The target is UPF0225 protein Rmet_0111 from Cupriavidus metallidurans: MTNKGRAGTGPAPCPCGNGAYDTCCGRFHRGEASPPTAEALMRSRYSAYVLGDVSWLRQTWHASTCPPDLSADPGTNWLGLTVKSHAQQDATHATVEFVARYKVGGRAHRLHELSRFVFESREPGEASRWLYVDGDLREPA

The starting antibody Fv, with each chain numbered sequentially, is: VH: QITLKESGPTLVKPTQTLTLTCTVSGFSVSWMPVHWIRQPPGKALEWLGVIFSEGGTQYNAAFMSRLTITKDNSKNQVVLTMNNMDPVDTATYYCARFPKYRNYFAYWGQGTLVTVSS VL: DIQMTQSPSSLSASVGDRVTITCKASQDIFLILAWYQQKPGKAPKLLIYDASSRHTGVPDRFSGSGYGTDFTFTISSLQPEDIATYFCQQSFGEPYTFGQGTKLEIK

In silico complex, binder last:
Amino acid sequence: MTNKGRAGTGPAPCPCGNGAYDTCCGRFHRGEASPPTAEALMRSRYSAYVLGDVSWLRQTWHASTCPPDLSADPGTNWLGLTVKSHAQQDATHATVEFVARYKVGGRAHRLHELSRFVFESREPGEASRWLYVDGDLREPA
Amino acid sequence: QITLKESGPTLVKPTQTLTLTCTVSGFSVSWMPVHWIRQPPGKALEWLGVIFSEGGTQYNAAFMSRLTITKDNSKNQVVLTMNNMDPVDTATYYCARFPKYRNYFAYWGQGTLVTVSS
Amino acid sequence: DIQMTQSPSSLSASVGDRVTITCKASQDIFLILAWYQQKPGKAPKLLIYDASSRHTGVPDRFSGSGYGTDFTFTISSLQPEDIATYFCQQSFGEPYTFGQGTKLEIK
């Protein structure tokens, strides 16, 4: 850290809000474990957006809905995540409702989404994993 | 070829500290975690803890007060230290690993039996 | 902690029999359950992951099913080499926990 931010103090916090990055979302980003639920996957994807980890976003996006030109967005300053609900519809389908707040060009924005997830292999012959499919955007209150 | 091998003493006296080493090959502890799991004779396996690639640890709360897991990336080794051993800690100790991006133990060491007896 | 309760604790069956072992989790673990085989003096061997997926090289007679809290492991036609202890394991949440095992014998 040349120090592009904080002085060398304890472990970096996870952007998703659940403890230290290394033992929370970082273990998933590094491939050291897999998110066991759709909520864990969604939190790890939020952290990937904060950190600019496009590879994690692409590998966890269902191939049918993944944008072909996904790239990092350094102009977005993420301000926090709140998970509203997590519902499992059946063994392989789940939804997560969340609010993420962010700032672009000094203006605050709110992303409120009911996101859909499936537990399936991304490629034939691979083990199944939770994948983000798409979601319904909710209007601001 | 991914391998893990536990080494260390097979007999420990009560109150002493146990130190076990897991030496791995076919992968690096600098990019994959290693877990420690034990099995008392005739009983269920018990997960003890894990050390992640960047050095963070997570421990089973039942053992946390006397358990430390450390590693040496240059030697490709993970070390289990357990203080204040008691005869109930007699068990076969294993190191084990997940496949990348998975949550199940596909790779196990052969295990080492540690007997705690006076 | 998530407790894993297996049934039965021991089982005798004849070669060719269908064998069924159950595992119950104390809370919802979705599909995050594995089944292992362990022979005396050996490390556990992974057979089934994600409740129903066979690990590479595992014979077709081994299968698993279930989700949520109730899981089943089946050997469709018992072979002499299947004598072992079998146990389930959840890795949904730390600490990861294991069933107490089912000792399978030939009668």

All structures and outcomes described here are computed predictions, and none has been checked by experiment.

Candidate 1 changes heavy-chain Y to I at position 101 and Y to W at position 104. As a result, much of the predicted affinity of its parent, the starting design, is lost. In CDR-H3, heavy-chain Y101 forms a backbone hydrogen bond with target G31 and lies against target W56 and Q59, while heavy-chain Y104 has no consistent contact. The candidate cannot be placed reliably on the target. Loss of the ring at position 101 is a plausible cause, although the substitutions are not separated.

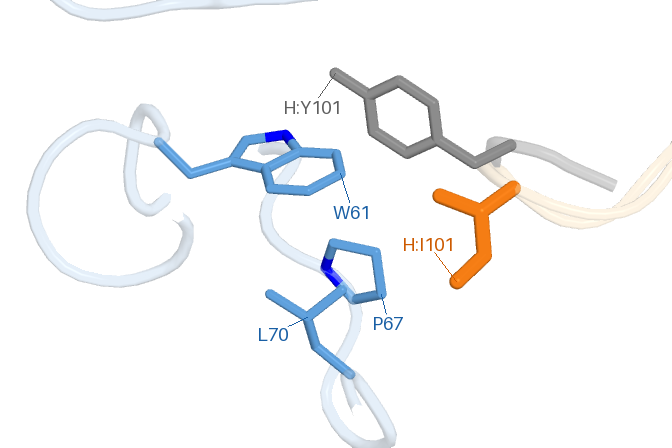
Heavy-chain Y to I at position 101, with the parent overlaid on the new pose: old side chain gray, new one orange, and target W61, P67 and L70 blue. Only one of the repeated predictions is pictured each time, with dashes for its possible hydrogen bonds; only those that persist from model to model count as bonds in the text.

Candidate 2 changes heavy-chain P to K at position 33, Q to T at position 58 and F to R at position 98. This set greatly weakens predicted affinity. In the parent, heavy-chain P33 and F98 rest on target E32 and A33, respectively, and heavy-chain Q58 grazes target R27. No dependable pose emerges, perhaps because long, charged side chains fit poorly where two nonpolar rings sat.

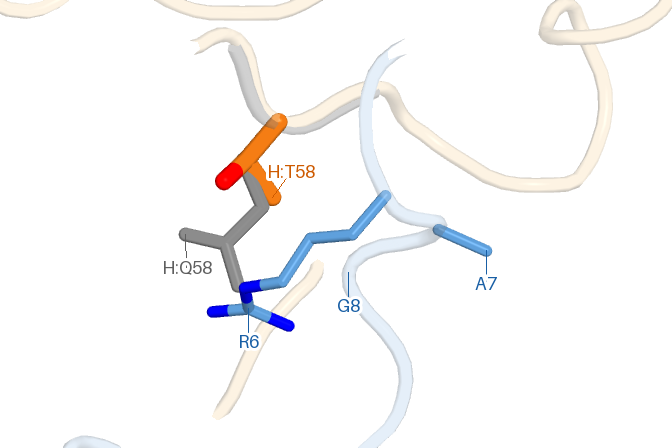
Heavy-chain Q to T at position 58, with the parent overlaid on the new pose and target R6, A7 and G8 drawn.

With heavy-chain G to W at position 56 and Y to T at position 101, candidate 3 is expected to hold the target far more loosely. The parent's heavy-chain G56 and Y101 hydrogen-bond through their backbones to target D22 and G31, respectively. The new pose is uncertain. Tryptophan may crowd CDR-H2, and threonine probably cannot cover the surface that tyrosine does.

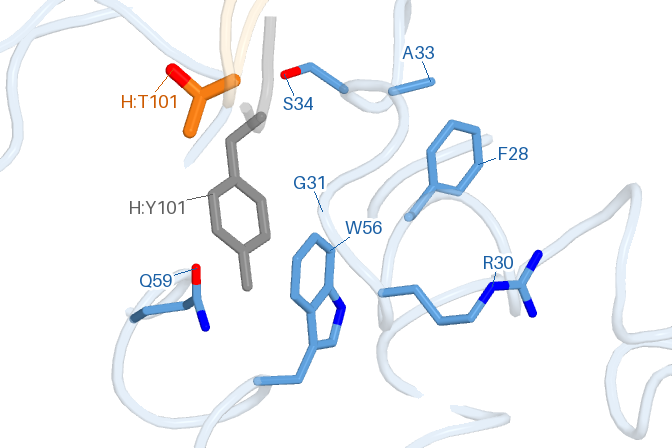
Heavy-chain Y to T at position 101, with target G31, W56 and Q59.

Candidate 4 combines heavy-chain E to D at position 54 and R to S at position 102 with light-chain F to L at position 30. Predicted affinity is gained as a result, and this becomes the parent. Heavy-chain D54 turns a packing contact with target R30 into a salt bridge, though it lies near the like charge of target D22. Heavy-chain S102 only brushes target A127, where arginine had rested, and light-chain L30 keeps target Q88 but gives up T37. Elsewhere, heavy-chain Y101 reaches target R129, heavy-chain Y104 meets target A127, and light-chain D50 hydrogen-bonds to the backbone of target S128. Smaller side chains may let this stretch of the target settle closer, but no single substitution can be credited.

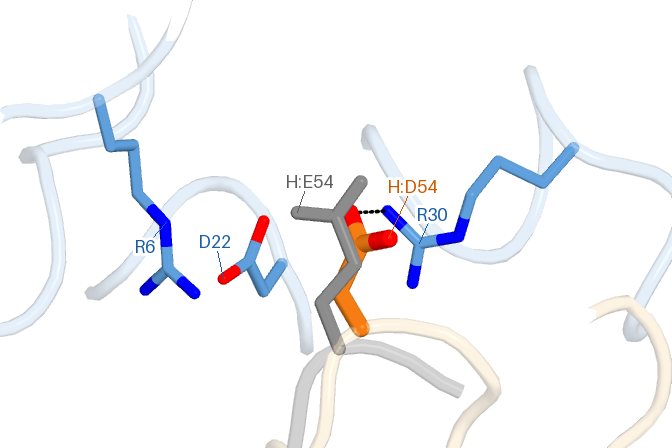
Heavy-chain E to D at position 54, with target R6, D22 and R30.

Candidate 5 changes heavy-chain F to S at position 52, F to P at position 98 and S back to R at position 102. The combination sharply weakens modelled affinity. The parent's heavy-chain F52 covers target T23, R27 and E32, heavy-chain F98 meets target A33, and heavy-chain S102 makes only glancing contacts. No trustworthy pose remains. Removing two aromatic rings may cost packing, and proline may distort the base of CDR-H3.

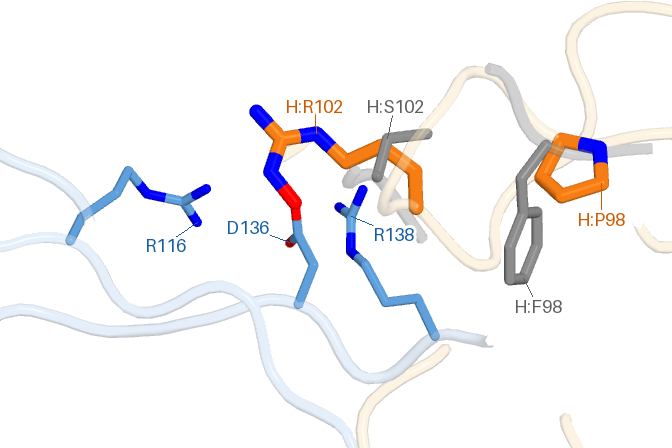
Heavy-chain S to R at position 102 and F to P at position 98, with the parent overlaid on the new pose and target R116, D136 and R138 drawn.

Candidate 6 carries heavy-chain S to E at position 53 and D to T at position 54, plus light-chain D to I at position 50. With these present, the hold on the target is predicted to loosen greatly. All three replace polar partners: heavy-chain S53 hydrogen-bonds to target R30 and E32, heavy-chain D54 pairs with target R30, and light-chain D50 bonds to target S128. The new contacts cannot be assigned reliably, but a glutamate beside target E32 would probably be repelled, and an isoleucine side chain cannot hydrogen-bond.

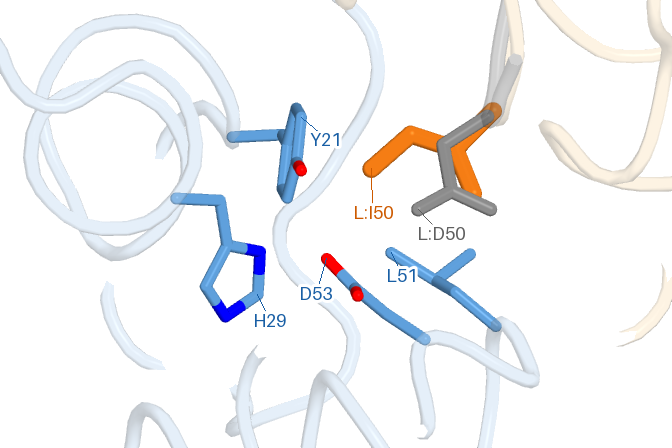
Light-chain D to I at position 50, with the parent overlaid on the new pose and target Y21, H29, L51 and D53 drawn.

As a result of heavy-chain P to H at position 33, candidate 7 neither gains nor loses appreciable predicted affinity. Histidine keeps this CDR-H1 position against target E32 and adds hydrogen bonds to it. However, heavy-chain F98 and Y104 lose their contacts with target A33 and A127, which may cancel the benefit. Candidate 4 remains the parent.

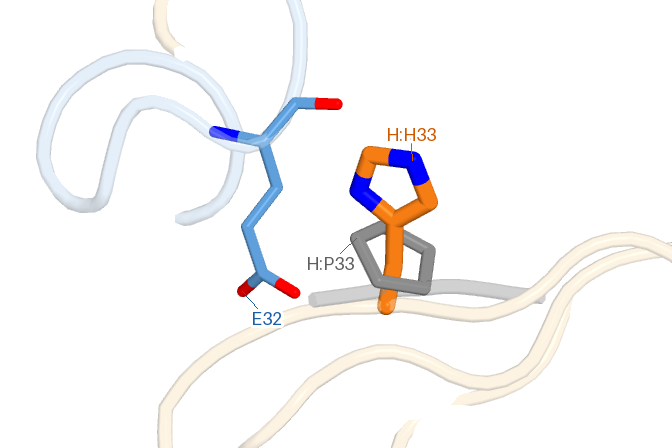
Heavy-chain P to H at position 33, with target E32.

Candidate 8 joins heavy-chain Y to W at position 101 with light-chain L to S at position 30 and E to D at position 94. Together they severely weaken computed affinity. Heavy-chain W101 keeps most of the tyrosine's partners and bonds to the backbone of target F28, but loses target R129. Light-chain S30 trades packing for a hydrogen bond at target Q88. The shorter light-chain D94 no longer forms a salt bridge with target R27, and the bridge from heavy-chain D54 to target R30 also disappears. These lost charge pairs may outweigh the new bonds.

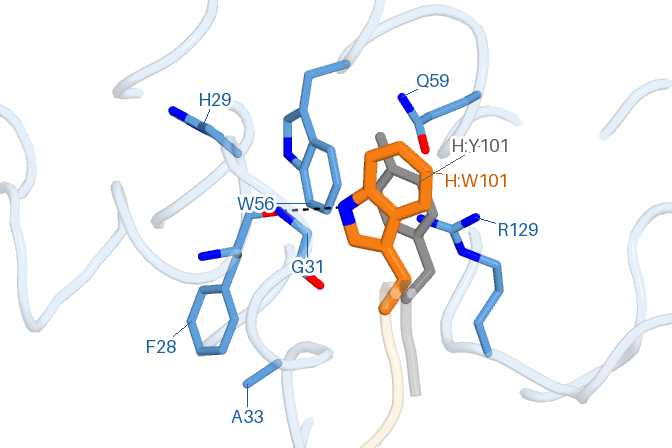
Heavy-chain Y to W at position 101, with target F28, G31, W56, Q59 and R129.

With heavy-chain W to K at position 31 and S to A at position 102, candidate 9 is expected to keep about the parent's hold. Before and after, position 31 only skims target E32, and position 102 only skims target residues such as S34 and A127. Heavy-chain F52 leaves target T23 and R27, while new contacts with target N3 and K4 may compensate. The parent is retained.

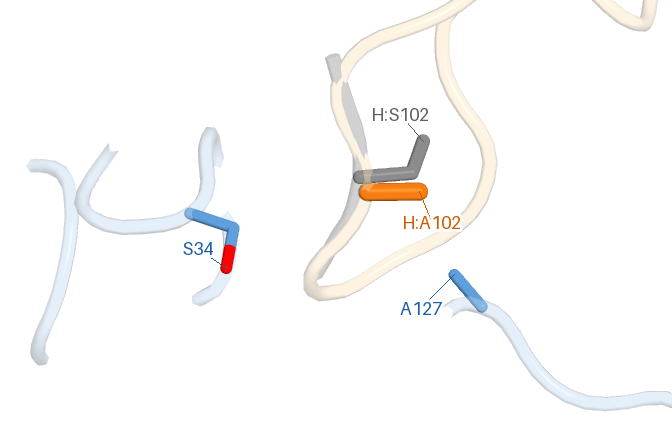
Heavy-chain S to A at position 102, with target S34 and A127.

Candidate 10 changes heavy-chain Q to S at position 58 and S to M at position 102. Predicted affinity falls as a result. Heavy-chain S58 loses a faint contact with target T23, and heavy-chain M102 engages the target no more than serine did. Heavy-chain Y101 also separates from target Q59 and R129, and heavy-chain F52 from target E32. The bulkier methionine may displace its neighbor, though either substitution could be responsible.

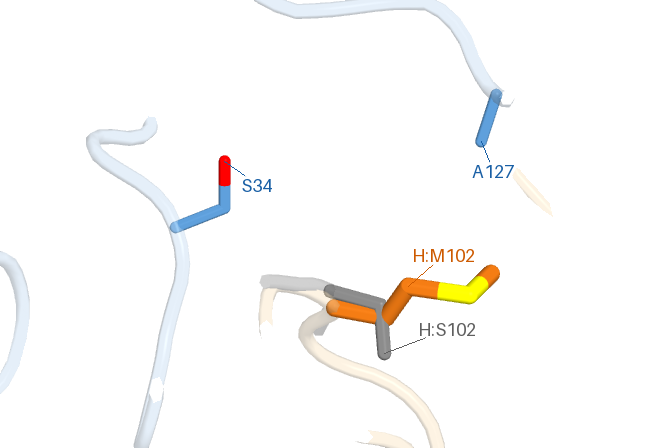
Heavy-chain S to M at position 102, with target S34 and A127.

Candidate 11 has one substitution, light-chain F to A at position 92, which weakens predicted affinity. The CDR-L3 phenylalanine lies against target P36 and T37, whereas alanine scarcely reaches P36. Contacts also shift across the heavy chain, including loss of the salt bridge to target R30. This suggests that a methyl group is too small to keep the binder seated on this target loop.

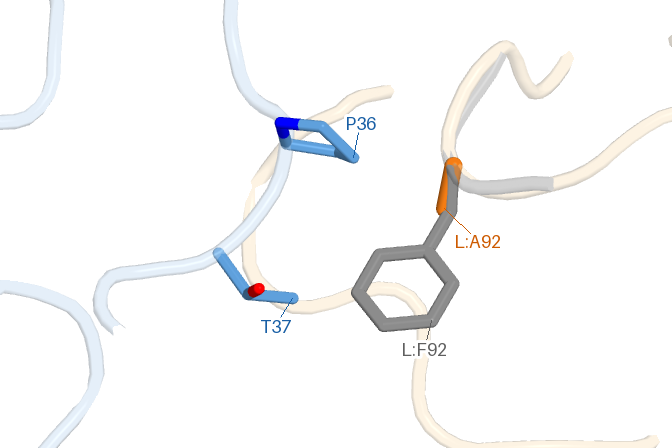
Light-chain F to A at position 92, with target P36 and T37.

When heavy-chain W to N at position 31 and light-chain Y to W at position 49 are present, as in candidate 12, the modelled hold stays about the same. Heavy-chain N31 remains marginal to target E32. In the framework, light-chain W49 extends the contact with target A127 to E126, and light-chain D50 gains packing alongside it. The added contact brings no evident advantage, and the parent stands.

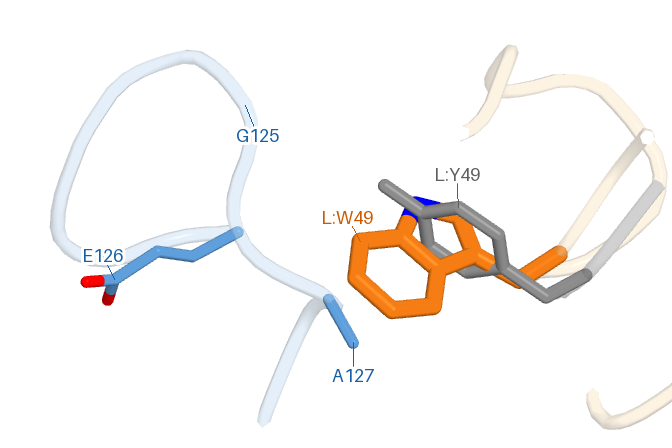
Light-chain Y to W at position 49, with target G125, E126 and A127.

Candidate 13 changes heavy-chain W to K at position 31 and D back to E at position 54. As a result, a little predicted affinity is gained, and it becomes the parent. Heavy-chain K31, like tryptophan, hardly meets target E32. Heavy-chain E54 rests against target D22 and R30, with neither the salt bridge nor the close approach of like charges, and heavy-chain G56 regains its backbone hydrogen bond to target D22. Reduced repulsion may help, although the substitutions are not isolated. The result also suggests that the gain in candidate 4 does not depend on aspartate.

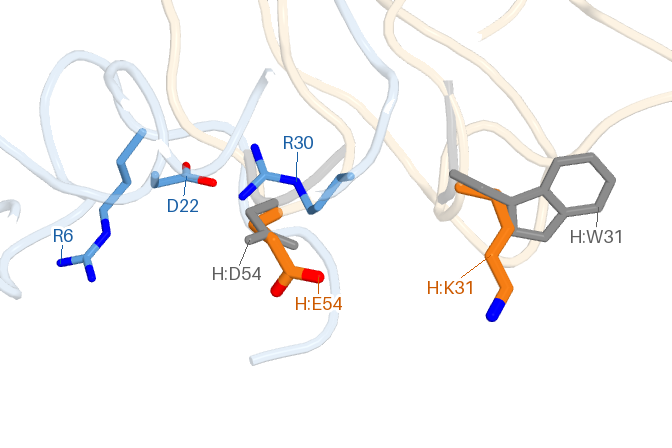
Heavy-chain D to E at position 54 and W to K at position 31, with target R6, D22 and R30.

Candidate 14 combines heavy-chain M to F at position 32 and E to S at position 54 with light-chain L to M at position 31. This leaves predicted affinity essentially as it is, and the set is not carried forward. Heavy-chain F32 loses a slight touch on target G31, heavy-chain S54 exchanges packing for a hydrogen bond to target D22, and light-chain M31 covers target A91 and F119 as leucine does. The new bond may offset light-chain contacts lost at target P36, G125 and E126.

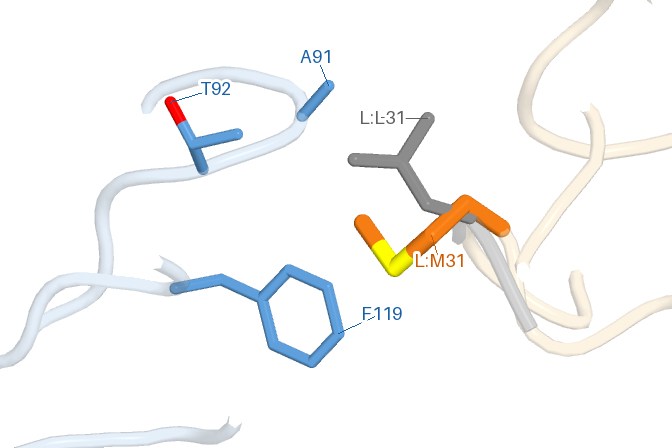
Light-chain L to M at position 31, with target A91, T92 and F119.

With heavy-chain Q to I at position 58, candidate 15 is predicted to hold the target slightly more tightly, and it becomes the parent. Glutamine only grazes target T23 and R27, whereas isoleucine sits against T23 with no other contacts gained or lost. The branched nonpolar side chain plausibly suits the threonine's methyl group.

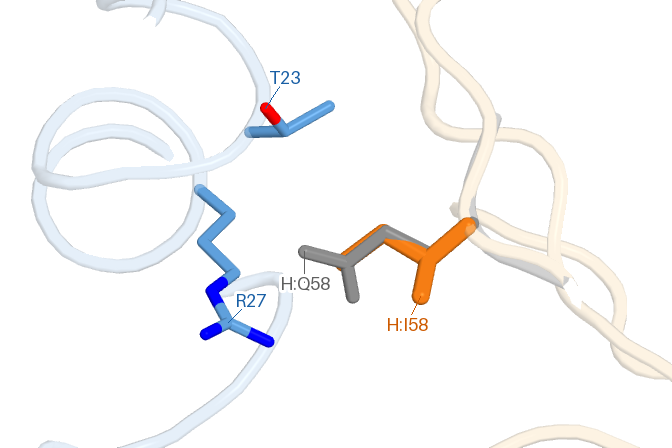
Heavy-chain Q to I at position 58, with target T23 and R27.

Candidate 16 changes heavy-chain F to D at position 52, G to T at position 56 and Y to F at position 104. Computed affinity is neither clearly gained nor lost, so the parent is kept. Heavy-chain D52 replaces packing at target T23 and R27 with a salt bridge to target R30, close to the like charge of target E32. Heavy-chain T56 gives up the bond to target D22 and meets target T23, which heavy-chain I58 leaves. Heavy-chain F104 still rests on target A127. These exchanges appear to balance.

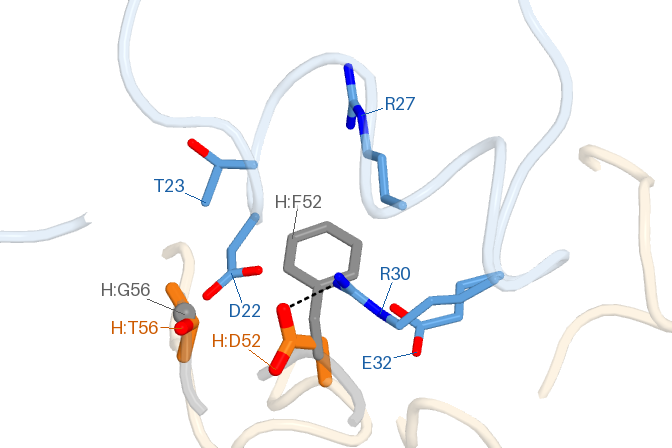
Heavy-chain F to D at position 52 and G to T at position 56, with target D22, T23, R27, R30 and E32.

Candidate 17 carries heavy-chain G to Y at position 55 and Y to E at position 104, plus light-chain F to V at position 92. The set leaves predicted affinity about level and is not retained. Heavy-chain Y55 reaches target K4, where glycine only skirted target D22. Heavy-chain E104 keeps just a trace of contact with target A127, as does light-chain V92 with target P36 and T37. Valine may replace the ring better than alanine does, or the new tyrosine may compensate; the contacts do not settle which.

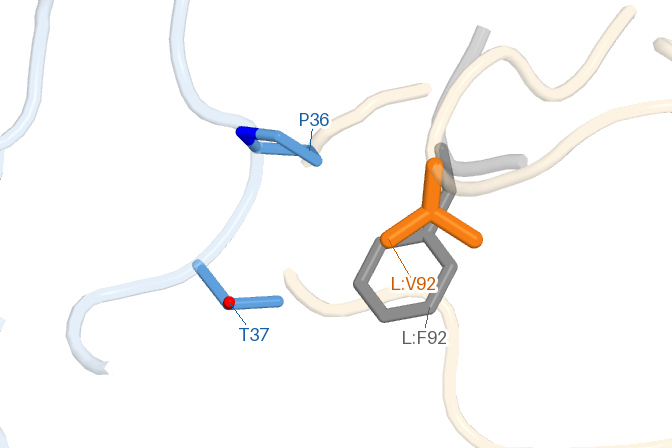
Light-chain F to V at position 92, with target P36 and T37.

Candidate 15 is the best design overall, with predicted binding far better than that of the start. It carries heavy-chain W to K at position 31, Q to I at position 58 and R to S at position 102, and light-chain F to L at position 30.

Its sequence is: VH: QITLKESGPTLVKPTQTLTLTCTVSGFSVSKMPVHWIRQPPGKALEWLGVIFSEGGTIYNAAFMSRLTITKDNSKNQVVLTMNNMDPVDTATYYCARFPKYSNYFAYWGQGTLVTVSS VL: DIQMTQSPSSLSASVGDRVTITCKASQDILLILAWYQQKPGKAPKLLIYDASSRHTGVPDRFSGSGYGTDFTFTISSLQPEDIATYFCQQSFGEPYTFGQGTKLEIK

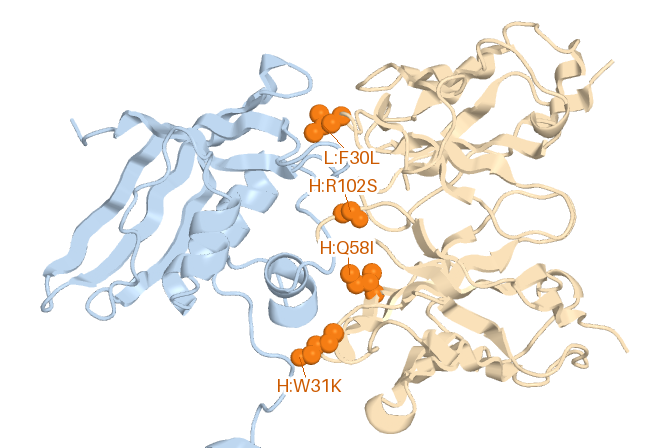
The final complex, with the target pale blue, the binder pale orange and side chains that differ from the start as orange spheres.

The predictions favor a binder that hydrogen-bonds along target R30 to S34, through heavy-chain S53, Y101 and N103, and surrounds those bonds with nonpolar packing. That packing comes from heavy-chain Y101 on target W56, Q59 and R129, heavy-chain F98 on target A33, heavy-chain I58 on target T23, and light-chain F92 on target P36 and T37. Leucine or methionine at light-chain position 31 suits target A91 and F119. The favored designs also keep light-chain E94, long enough to pair with target R27, light-chain D50 for the backbone of target S128, and a small residue at heavy-chain position 102. Heavy-chain positions 31, 54 and 104 accept several side chains.

The predictions disfavor alanine at light-chain position 92, the one loss traced to a single substitution. Every candidate that replaces heavy-chain S53, F98 or Y101, or light-chain D50 or E94, fares far worse. Those substitutions always come with others, so individual blame is uncertain, but the predictions favor leaving these residues in place.